The target was a peptidoglycan DD-metalloendopeptidase family protein from Flavobacteriaceae, possibly a single domain of it.

Target sequence: MLANFEQNKGSLPWPVSGIITRKYGIQPHPTFSGIKINSPGLHIVTKAKTDAKSIFNGKILALQSHSGGKKSVLIQHGSYISSYNNLESVYVKKGDIIKTGDKVGKVFTDKISGKTTLLFILSKNINRLNPAKWIRTN

Starting nanobody, numbered sequentially along the chain: QVQLVESGGGLVQAGGSLRLSCAASGSIGPILWMGWYRQAPGKQRELVAAIAILGKIKYADSVKGRFTLSRDNAKNTVYLQMNSLKPEDTAVYYCNVESIGSYWGQGTQVTVSS

Predicted starting complex, target first:
Amino acid sequence: MLANFEQNKGSLPWPVSGIITRKYGIQPHPTFSGIKINSPGLHIVTKAKTDAKSIFNGKILALQSHSGGKKSVLIQHGSYISSYNNLESVYVKKGDIIKTGDKVGKVFTDKISGKTTLLFILSKNINRLNPAKWIRTN
Amino acid sequence: QVQLVESGGGLVQAGGSLRLSCAASGSIGPILWMGWYRQAPGKQRELVAAIAILGKIKYADSVKGRFTLSRDNAKNTVYLQMNSLKPEDTAVYYCNVESIGSYWGQGTQVTVSS
């Protein structure tokens, strides 16, 4: 693991083990023909009760609670920010120092579908990044 | 539900000033950046100014030195002070907030007469 975030492009660990079910960016809507969606990050389906883990060393920048009991965590990695969304609980608080692989929060399992999906977003300054170009290939 | 309340647009003579305001409310999530875009007739929407969560501000080259973006984090509000306005600044100005989602205001018209 190299010292700065940028030097690790393409070799960062995954925030959860799983399957990418929605790619970053503009793509066809999965249900409605002729409509496109613009995904802000990756949807990664994983096992129930799975913890999301930090992809790199950093500092907990922010926590947010949303409707439906869902939570988000933002981690600062210098000028980069990784965002861990669709969590049911968190193990961290604002200002905590975190290391690569440390637990961030437990991924929310949807009660209707039974799926456990992390929404993972990566940004630098005023730009969203395609997280698939940053995490290691399988 | 997310609400963006824009204000401050209008008609002004060249050389004049306007101050735009945008307040974000509702279940918006952690804000990664917020600011202003504009779209003139027949042109693509372009960035005017935005402030990132860490405080870095980016301005379009065409507005540097004339426009100043500021933020009130307690109110989730950004302000755009537009000085030395030119006819080419005429556009609809849209507030933008980027969080989990991408949120846009309804737009406010700025018209600069020569």
């Amino acid at each position: 693991m190299l010292a700065n975030f940028e030097q690790n492009k393409g070799s960062l660990p995954w925030p959860v083990s799983g399957i990418i079910t929605r790619k970053y960016g503009i793509q066809p809507h999965p249900t409605f023909s002729g409509i496109k969606i613009n995904s802000p990050g990756l949807h990664i389906v994983t096992k129930a009760k799975t913890d999301a883990k930090s992809i790199f060393n950093g500092k907990i920048l922010a926590l947010q609670s949303h409707s439906g009991g869902k939570k988000s965590v933002l981690i600062q990695h210098g000028s980069y920010i990784s965002s861990y969304n669709n969590l049911e609980s968190v193990y961290v608080k604002k200002g905590d120092i975190i290391k690569t692989g440390d637990k961030v929060g437990k991924v929310f399992t949807d009660k209707i579908s039974g799926k456990t999906t992390l929404l993972f977003i990566l940004s630098k300054n005023i730009n969203r990044l395609n997280p698939a170009k940053w995490i290691r290939t399988n | 539900q997310v609400q963006l309340v824009e204000s401050g647009g209008g008609l002004v003579q060249a050389g004049g000033s306007l101050r735009l305001s945008c307040a974000a409310s509702g279940s918006i999530g952690p804000i990664l950046w917020m600011g202003w875009y504009r779209q003139a007739p027949g042109k693509q929407r372009e960035l005017v100014a935005a402030i990132a969560i860490l405080g870095k501000i980016k301005y379009a080259d065409s507005v540097k030195g004339r426009f100043t973006l500021s933020r009130d984090n307690a109110k989730n509000t950004v302000y755009l002070q537009m000085n030395s306005l030119k006819p080419e600044d005429t556009a609809v100005y849209y507030c933008n907030v980027e969080s989990i989602g991408s949120y846009w205001g309804q737009g406010t018209q700025v018209t600069v007469s020569s």

All structures and binding outcomes below were computed, and none was measured.

The first design made the swaps Pro30Leu + Ile100Val in the starting nanobody, the initial baseline. In CDR1, Pro30 had rested on target Gln64, Ser72 and Leu74, while Ile100 in CDR3 lay against target Asn85. In the predictions, the pair seemed to hurt binding. Leu30 met target Ala62 and Leu74, and binder Leu32 gained target Ile81, but Val100 only grazed its surroundings. The shorter side chain may have loosened CDR3, although neither swap was isolated.

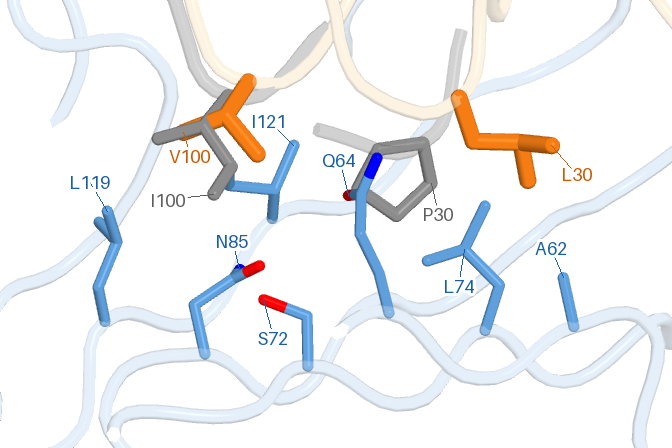
Pro30Leu and Ile100Val near target Gln64, Leu74 and Asn85, with old side chains gray, new ones orange and target residues blue. The close-ups each come from a single predicted structure, whose polar contacts are dashed; the text counts only contacts that most of the models share.

Gly29Ser + Ala52Ser + Glu98Gln spanned all three loops. Gly29 had brushed target Gln64 and His66, Ala52 in CDR2 had sat against target Asn125, and Glu98 had formed a salt bridge with target Arg128. Following these swaps, the target was predicted to be bound worse than by the baseline. Both serines made only light contact, and Gln98 reduced the salt bridge to a hydrogen bond. Losing the charge pairing plausibly outweighed new backbone hydrogen bonds from binder Ile28 and Ile100.

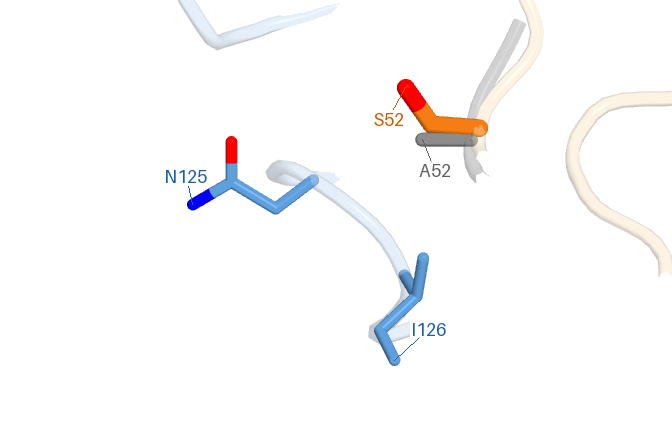
Ala52Ser beside target Asn125 and Ile126.

Gly29Lys + Ala50Asn + Ile51Ala changed the glycine near target Gln64 and two CDR2 residues at target Ile126, which Ala50 contacted firmly and Ile51 faintly. The computed reading was that the combination weakened binding. Lys29 leaned on Gln64, Asn50 stayed against Ile126, and Ala51 had no lasting target contact. These small changes did not explain the loss, though a polar amide may suit isoleucine poorly.

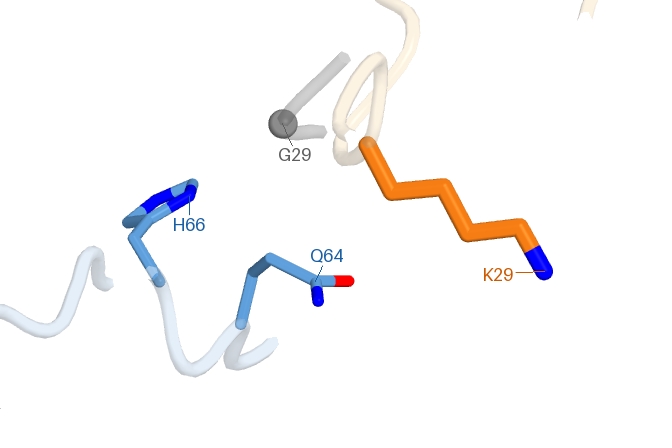
Gly29Lys beside target Gln64 and His66.

In Leu32Asp + Ala52Asp + Ser99Thr, the original Leu32 had skimmed target Leu74, Ile81, Ile121, Ser123 and Arg128. Ala52 had adjoined target Asn125, and the Ser99 backbone had hydrogen-bonded to Arg128. The swaps appeared to hurt predicted binding severely, and the nanobody could not be placed reliably. Carboxylates are costly to strip of water, so two aspartates near largely nonpolar surface were a likely cause.

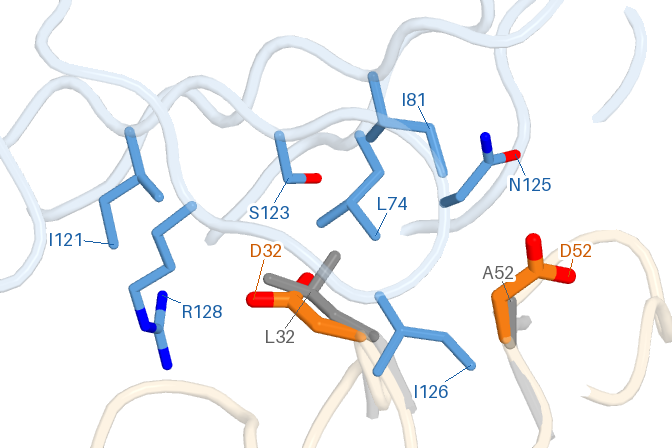
Leu32Asp and Ala52Asp, laid onto the earlier design's pose, near target Leu74, Ile81, Asn125 and Ile126.

Ala52Ser + Ser99Thr altered the alanine against target Asn125 and the serine whose backbone bonded to target Arg128. With this pair, the target was expected to be bound better than by the baseline, and both swaps were carried forward. Ser52 touched Asn125 and Ile126 lightly, and Thr99 kept the backbone bond. Binder Pro30 traded target Ser72 for Ala62 and Leu32 gained Ile81, while Leu54 lost Ile81 and Ile100 lost Asn85. This reshuffling offered no clear reason for the gain.

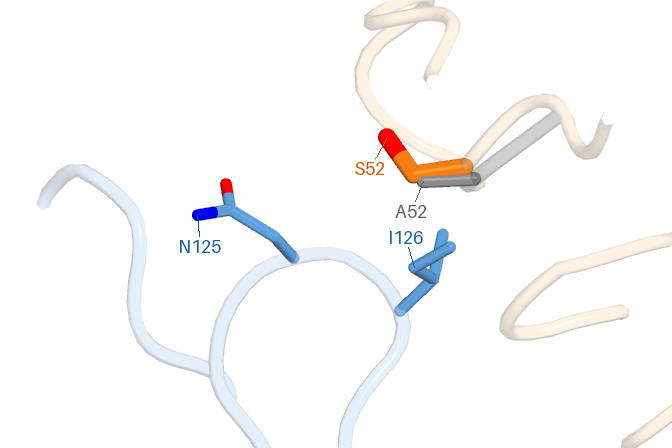
Ala52Ser next to target Asn125 and Ile126.

Gly29Ser + Trp33Phe was confined to CDR1, where Gly29 had grazed target Gln64 and Trp33 had covered the target loop of Ile126, Asn127 and Arg128. On the computed evidence, the pair seemed to reduce binding. Ser29 still only brushed Gln64, and Phe33 held Ile126 and Arg128 but missed Asn127. Thinner coverage of the loop may have mattered in this setting, despite added contacts from binder Leu32, Ser52 and Leu54.

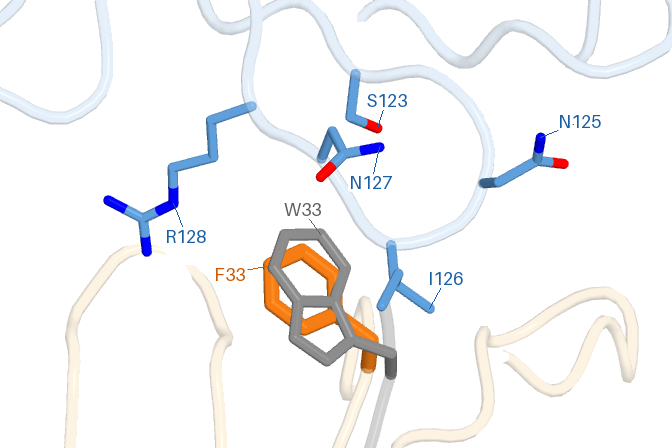
Trp33Phe over target Ile126, Asn127 and Arg128.

Ser52Ile + Lys58Ile + Glu98Lys involved the same target loop. Ser52 had lain near Asn125 and Ile126, Lys58 against Ile126, and Glu98 in the salt bridge with Arg128. These swaps seemed very damaging to modelled binding, and no dependable complex emerged. Lys98 would have set a positive charge opposite the arginine, a probable source of repulsion, and a branched side chain at 52 may also have been crowded.

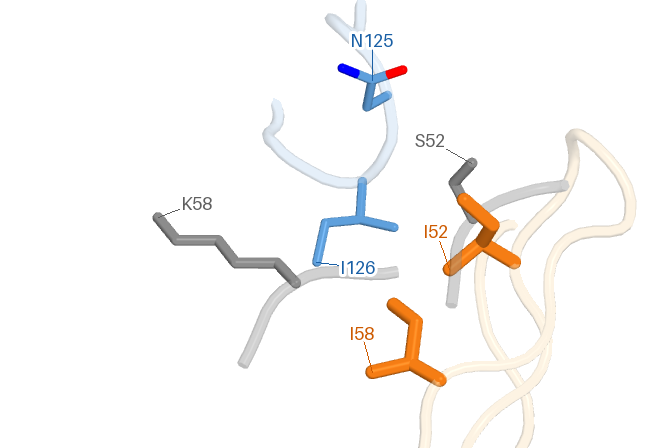
Ser52Ile and Lys58Ile beside target Asn125 and Ile126.

Ile53Phe + Leu54Gly changed the tip of CDR2, where both residues had contacted target Leu61 and Leu54 had also reached target Gln76. Afterward, the target was predicted to be bound far worse than by the baseline. Phe53 remained on Leu61, but Gly54 made no consistent contact, and binder Ile100 lost target Ile121. Removing the leucine side chain probably left a hydrophobic patch uncovered and the loop more flexible.

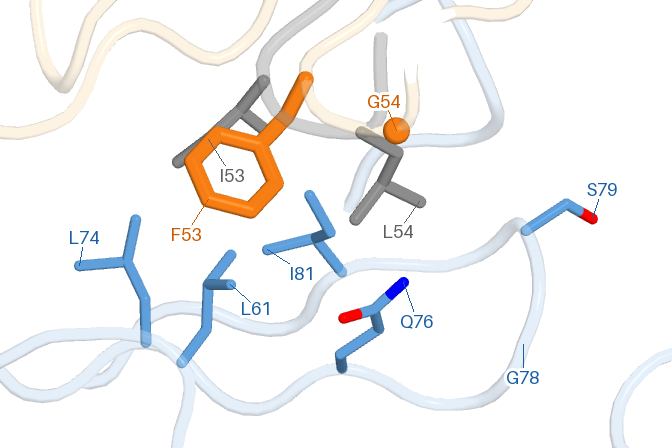
Ile53Phe and Leu54Gly near target Leu61, Gln76 and Ile81.

Before Ser27Glu + Pro30Val + Ile100Val, Ser27 had skimmed target Gln64, Pro30 had rested on target Ala62, Gln64 and Leu74, and Ile100 had met target Ile121. The computed result seemed binding-neutral, and the baseline was retained. Glu27 lost touch with the target, Val30 kept the proline's partners and added a backbone hydrogen bond to Gln64, and Val100 shifted to target Asn85. Small gains and losses may have cancelled.

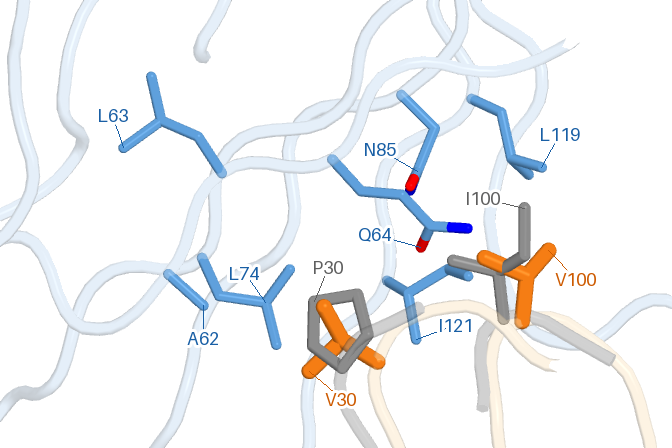
Pro30Val and Ile100Val near target Ala62, Gln64, Leu74, Asn85 and Ile121.

Thr99Val + Ile100Val changed neighbors in CDR3, the first backbone-bonded to target Arg128 and the second against target Ile121. In the model, the swaps appeared to hurt binding. Both valines bonded to Arg128 through the backbone, and Val100 again lay against target Asn85 instead of Ile121. Giving up that nonpolar contact may have contributed, but the preceding design had tolerated the same exchange, so the contacts did not settle the cause.

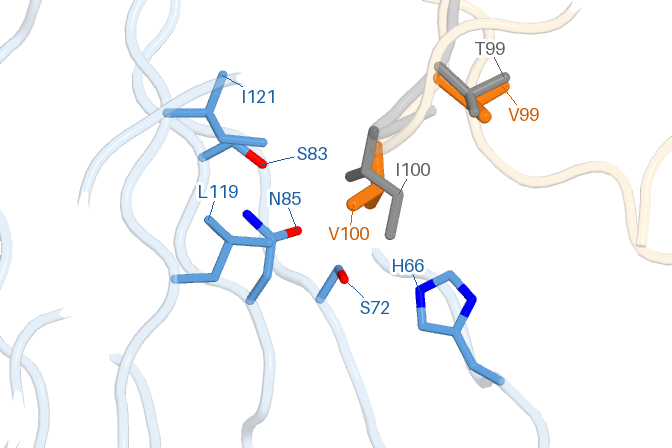
Thr99Val and Ile100Val near target Asn85, Leu119 and Ile121.

Ile28Leu + Leu32Phe + Leu54Trp replaced an isoleucine that had brushed target Gln64, a leucine on target Ile81 and a leucine on target Leu61 and Gln76. Following these changes, the target was expected to be bound much worse than by the baseline. The predicted arrangement was too uncertain to assign contacts. Two aromatic rings may have overfilled the space around Ile81, where leucines had fitted.

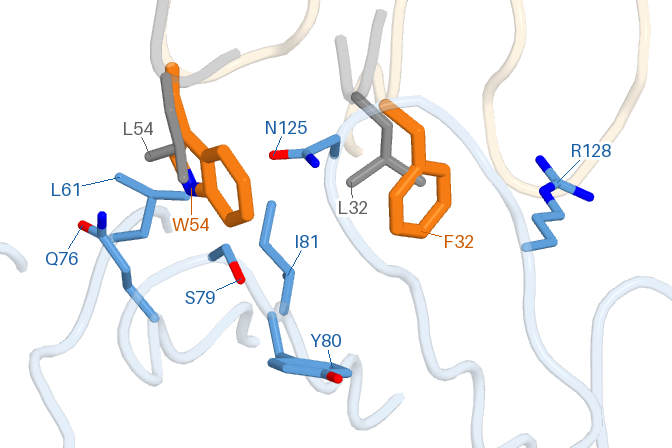
Leu32Phe and Leu54Trp near target Leu61, Gln76 and Ile81.

In Pro30Leu + Trp33Phe + Thr99Ala, Pro30 had contacted target Ala62, Gln64 and Leu74, Trp33 had spanned target Ile126 to Arg128, and Thr99 had supplied a backbone bond to Arg128. The predictions suggested that the set helped binding, and it became the baseline. Each new residue kept all those contacts. Binder Ser52, Leu54 and Glu98 settled against target Asn125, Ile81 and Arg128, respectively, although Leu32 left Ile81. Smaller side chains at 33 and 99 may have allowed closer seating. Leu30 and Phe33 had each appeared in a poorer design, so their value probably depended on the accompanying swaps.

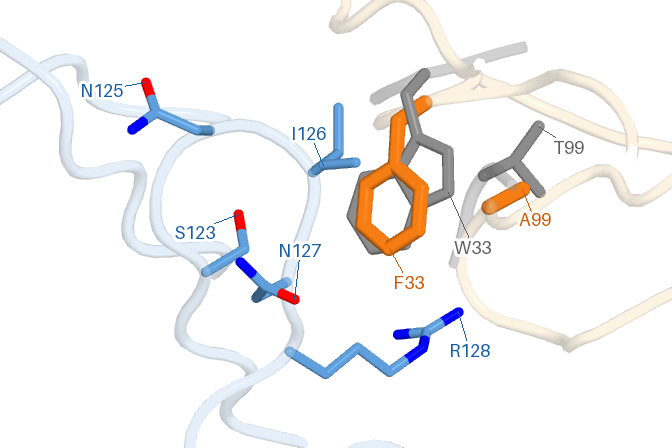
Trp33Phe and Thr99Ala near target Ile126, Asn127 and Arg128.

Leu30Phe + Phe33Trp + Gly101Pro changed the leucine on target Ala62, Gln64 and Leu74, the ring over target Ile126 to Arg128, and a CDR3 glycine whose backbone bonded to Arg128. These swaps seemed to hurt predicted binding greatly. Phe30 exchanged Ala62 for target Ser72, Trp33 kept the loop contacts, and Pro101 made no stable contact. Binder Ser52 also lost target Asn125, and Ile100 lost Asn85. Proline may have distorted CDR3, or the larger rings may have shifted the fit.

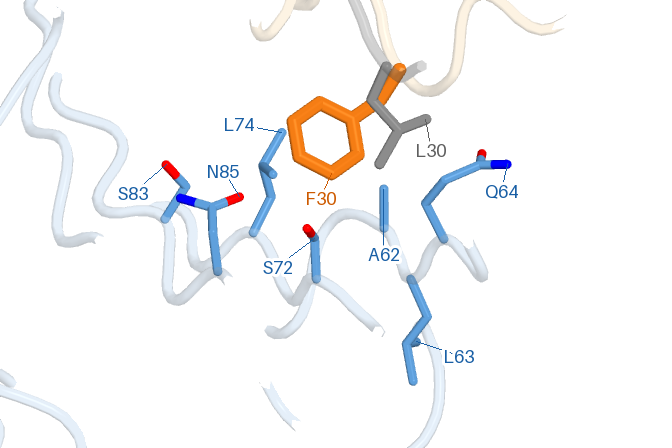
Leu30Phe near target Ala62, Gln64, Ser72 and Leu74.

Leu30Tyr + Phe33Leu + Ile51Val revisited Leu30 on target Ala62, Gln64 and Leu74 and Phe33 on target Ile126 to Arg128, along with Ile51 at the edge of Ile126. The target was then predicted to be bound far worse than by the baseline. Tyr30 gained a backbone bond to Gln64 but lost Leu74, Leu33 reached only Ile126, and Val51 remained peripheral. Binder Leu47, Ile100 and Gly101 also lost contacts. Leucine probably lacked the broad, flat face needed to span the target loop.

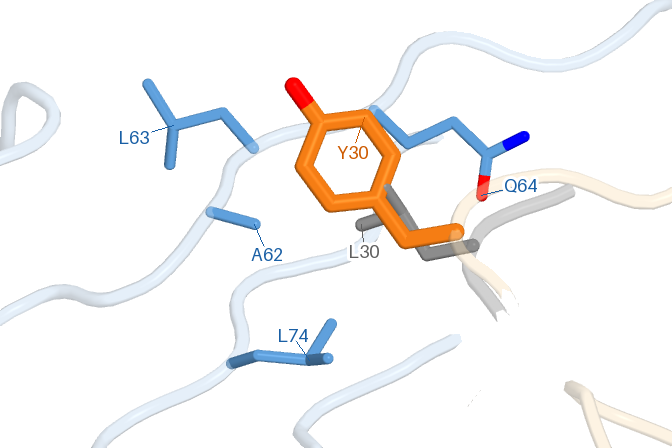
Leu30Tyr near target Ala62, Gln64 and Leu74.

Ile100Trp + Gly101Glu replaced the isoleucine against target Asn85 and Ile121 and the glycine backbone-bonded to target Arg128. The computed assessment pointed to much weaker binding. Trp100 touched Asn85 and target Leu119 but not Ile121, Glu101 kept the backbone bond without forming a salt bridge, and binder Leu47 lost target Ile126. The indole may have been too large for the space that isoleucine filled.

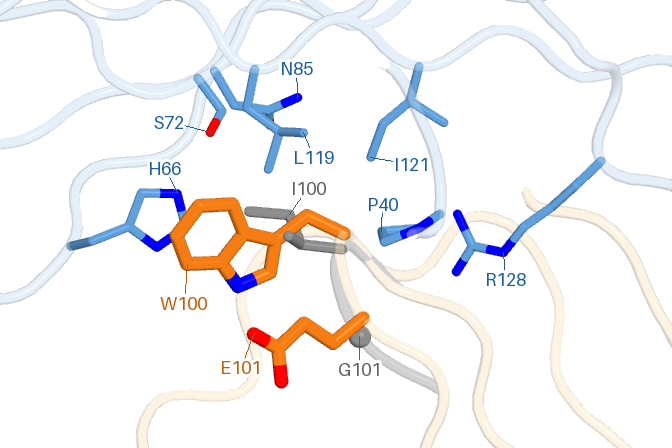
Ile100Trp and Gly101Glu near target Asn85, Leu119, Ile121 and Arg128.

Before Ile28Thr + Gly29Ser + Gly101Trp, Ile28 had made no persistent contact, Gly29 had grazed target Gln64 and His66, and Gly101 had bonded to target Arg128. In the predictions, the swaps seemed to help binding, and all three entered the baseline. Thr28 brushed Gln64, while Ser29 lay against it and formed hydrogen bonds, including one through the backbone. Trp101 gave up the Arg128 bond but reached target Pro40. Binder Ser27, Leu30 and Leu32 gained target Gln64, Ser72 and Ile81, respectively, while Leu30 lost Ala62 and Leu47 lost Ile126. The polar anchor and the ring against proline plausibly shared the credit. Ser29 had not bonded this way in earlier designs, suggesting that it needed the surrounding changes.

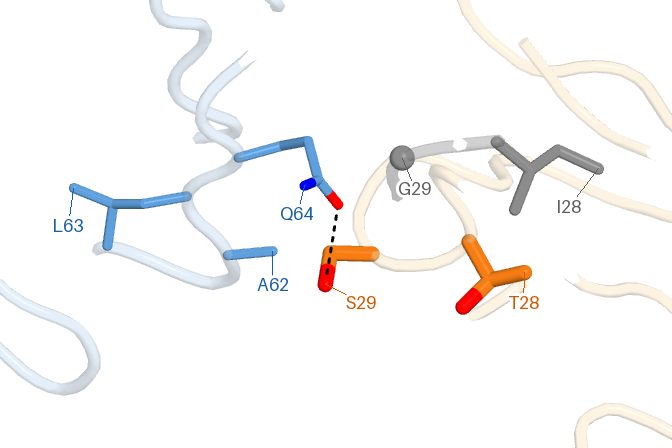
Ile28Thr and Gly29Ser beside target Ala62, Leu63 and Gln64, with the old binder laid onto the new pose.

Ser29Ile + Ser52Thr + Leu54His changed the serine bonded to target Gln64, the serine against target Asn125, and the leucine on target Leu61, Gln76 and Ile81. Following these swaps, the target was expected to be bound far worse than by the baseline, and no trustworthy binding geometry was obtained. Isoleucine has no hydroxyl to offer Gln64, and histidine would have brought polarity to a hydrophobic patch. Either could have contributed, as could branching at 52.

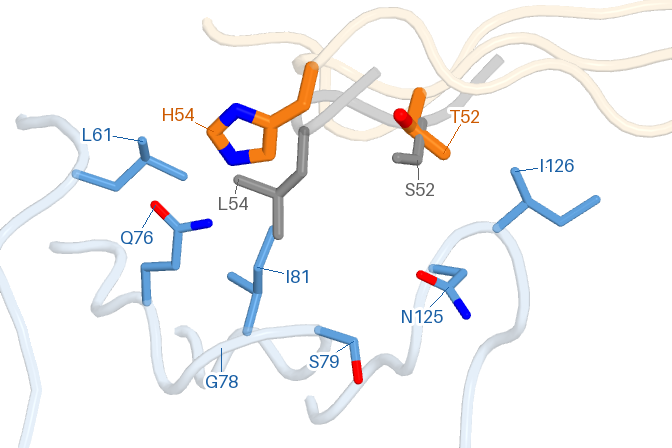
Ser52Thr and Leu54His near target Leu61, Gln76, Ile81 and Asn125.

The best design overall carried Ile28Thr + Gly29Ser + Pro30Leu + Trp33Phe + Ala52Ser + Ser99Ala + Gly101Trp. It was predicted to bind far better than the starting nanobody, with a confidently modelled interface.

Its sequence was: QVQLVESGGGLVQAGGSLRLSCAASGSTSLILFMGWYRQAPGKQRELVAAISILGKIKYADSVKGRFTLSRDNAKNTVYLQMNSLKPEDTAVYYCNVEAIWSYWGQGTQVTVSS

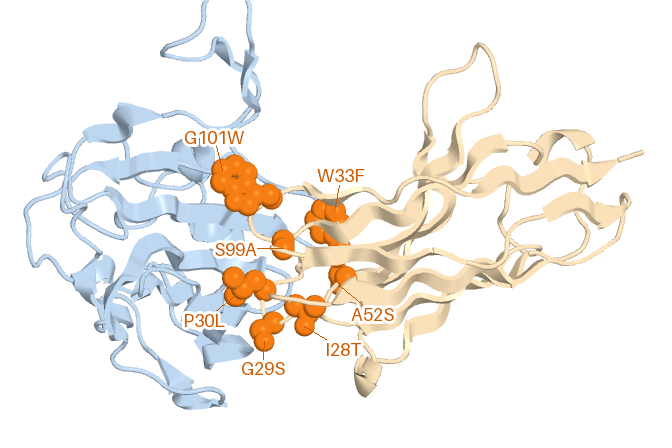
The whole final complex, with the target pale blue, the binder pale orange and side chains differing from the start as orange spheres.

At the target's Asn125 to Arg128 loop, the predictions favored an aromatic ring at binder position 33, small residues at 50 and 52, and Lys56 and Lys58 alongside. Target Arg128 was best served by a salt bridge from Glu98 and backbone hydrogen bonds from positions 99 and 100, with alanine sufficient at 99. On the target's strands, they favored aliphatic side chains: Leu30 and Leu32 around Leu74, Ile53 and Leu54 on Leu61, and Ile100 against Asn85 and Ile121. At the margins, Ser29 suited target Gln64 and Trp101 suited target Pro40.

Since swaps always came in groups, the cautions applied to combinations rather than to single residues. The predictions disfavored designs that neutralized or reversed the charge at 98, placed aspartate or branched residues at 52, put aromatic rings at 30, 32 or 100, removed the ring at 33, introduced proline at 101, or replaced the leucine at 32 or 54.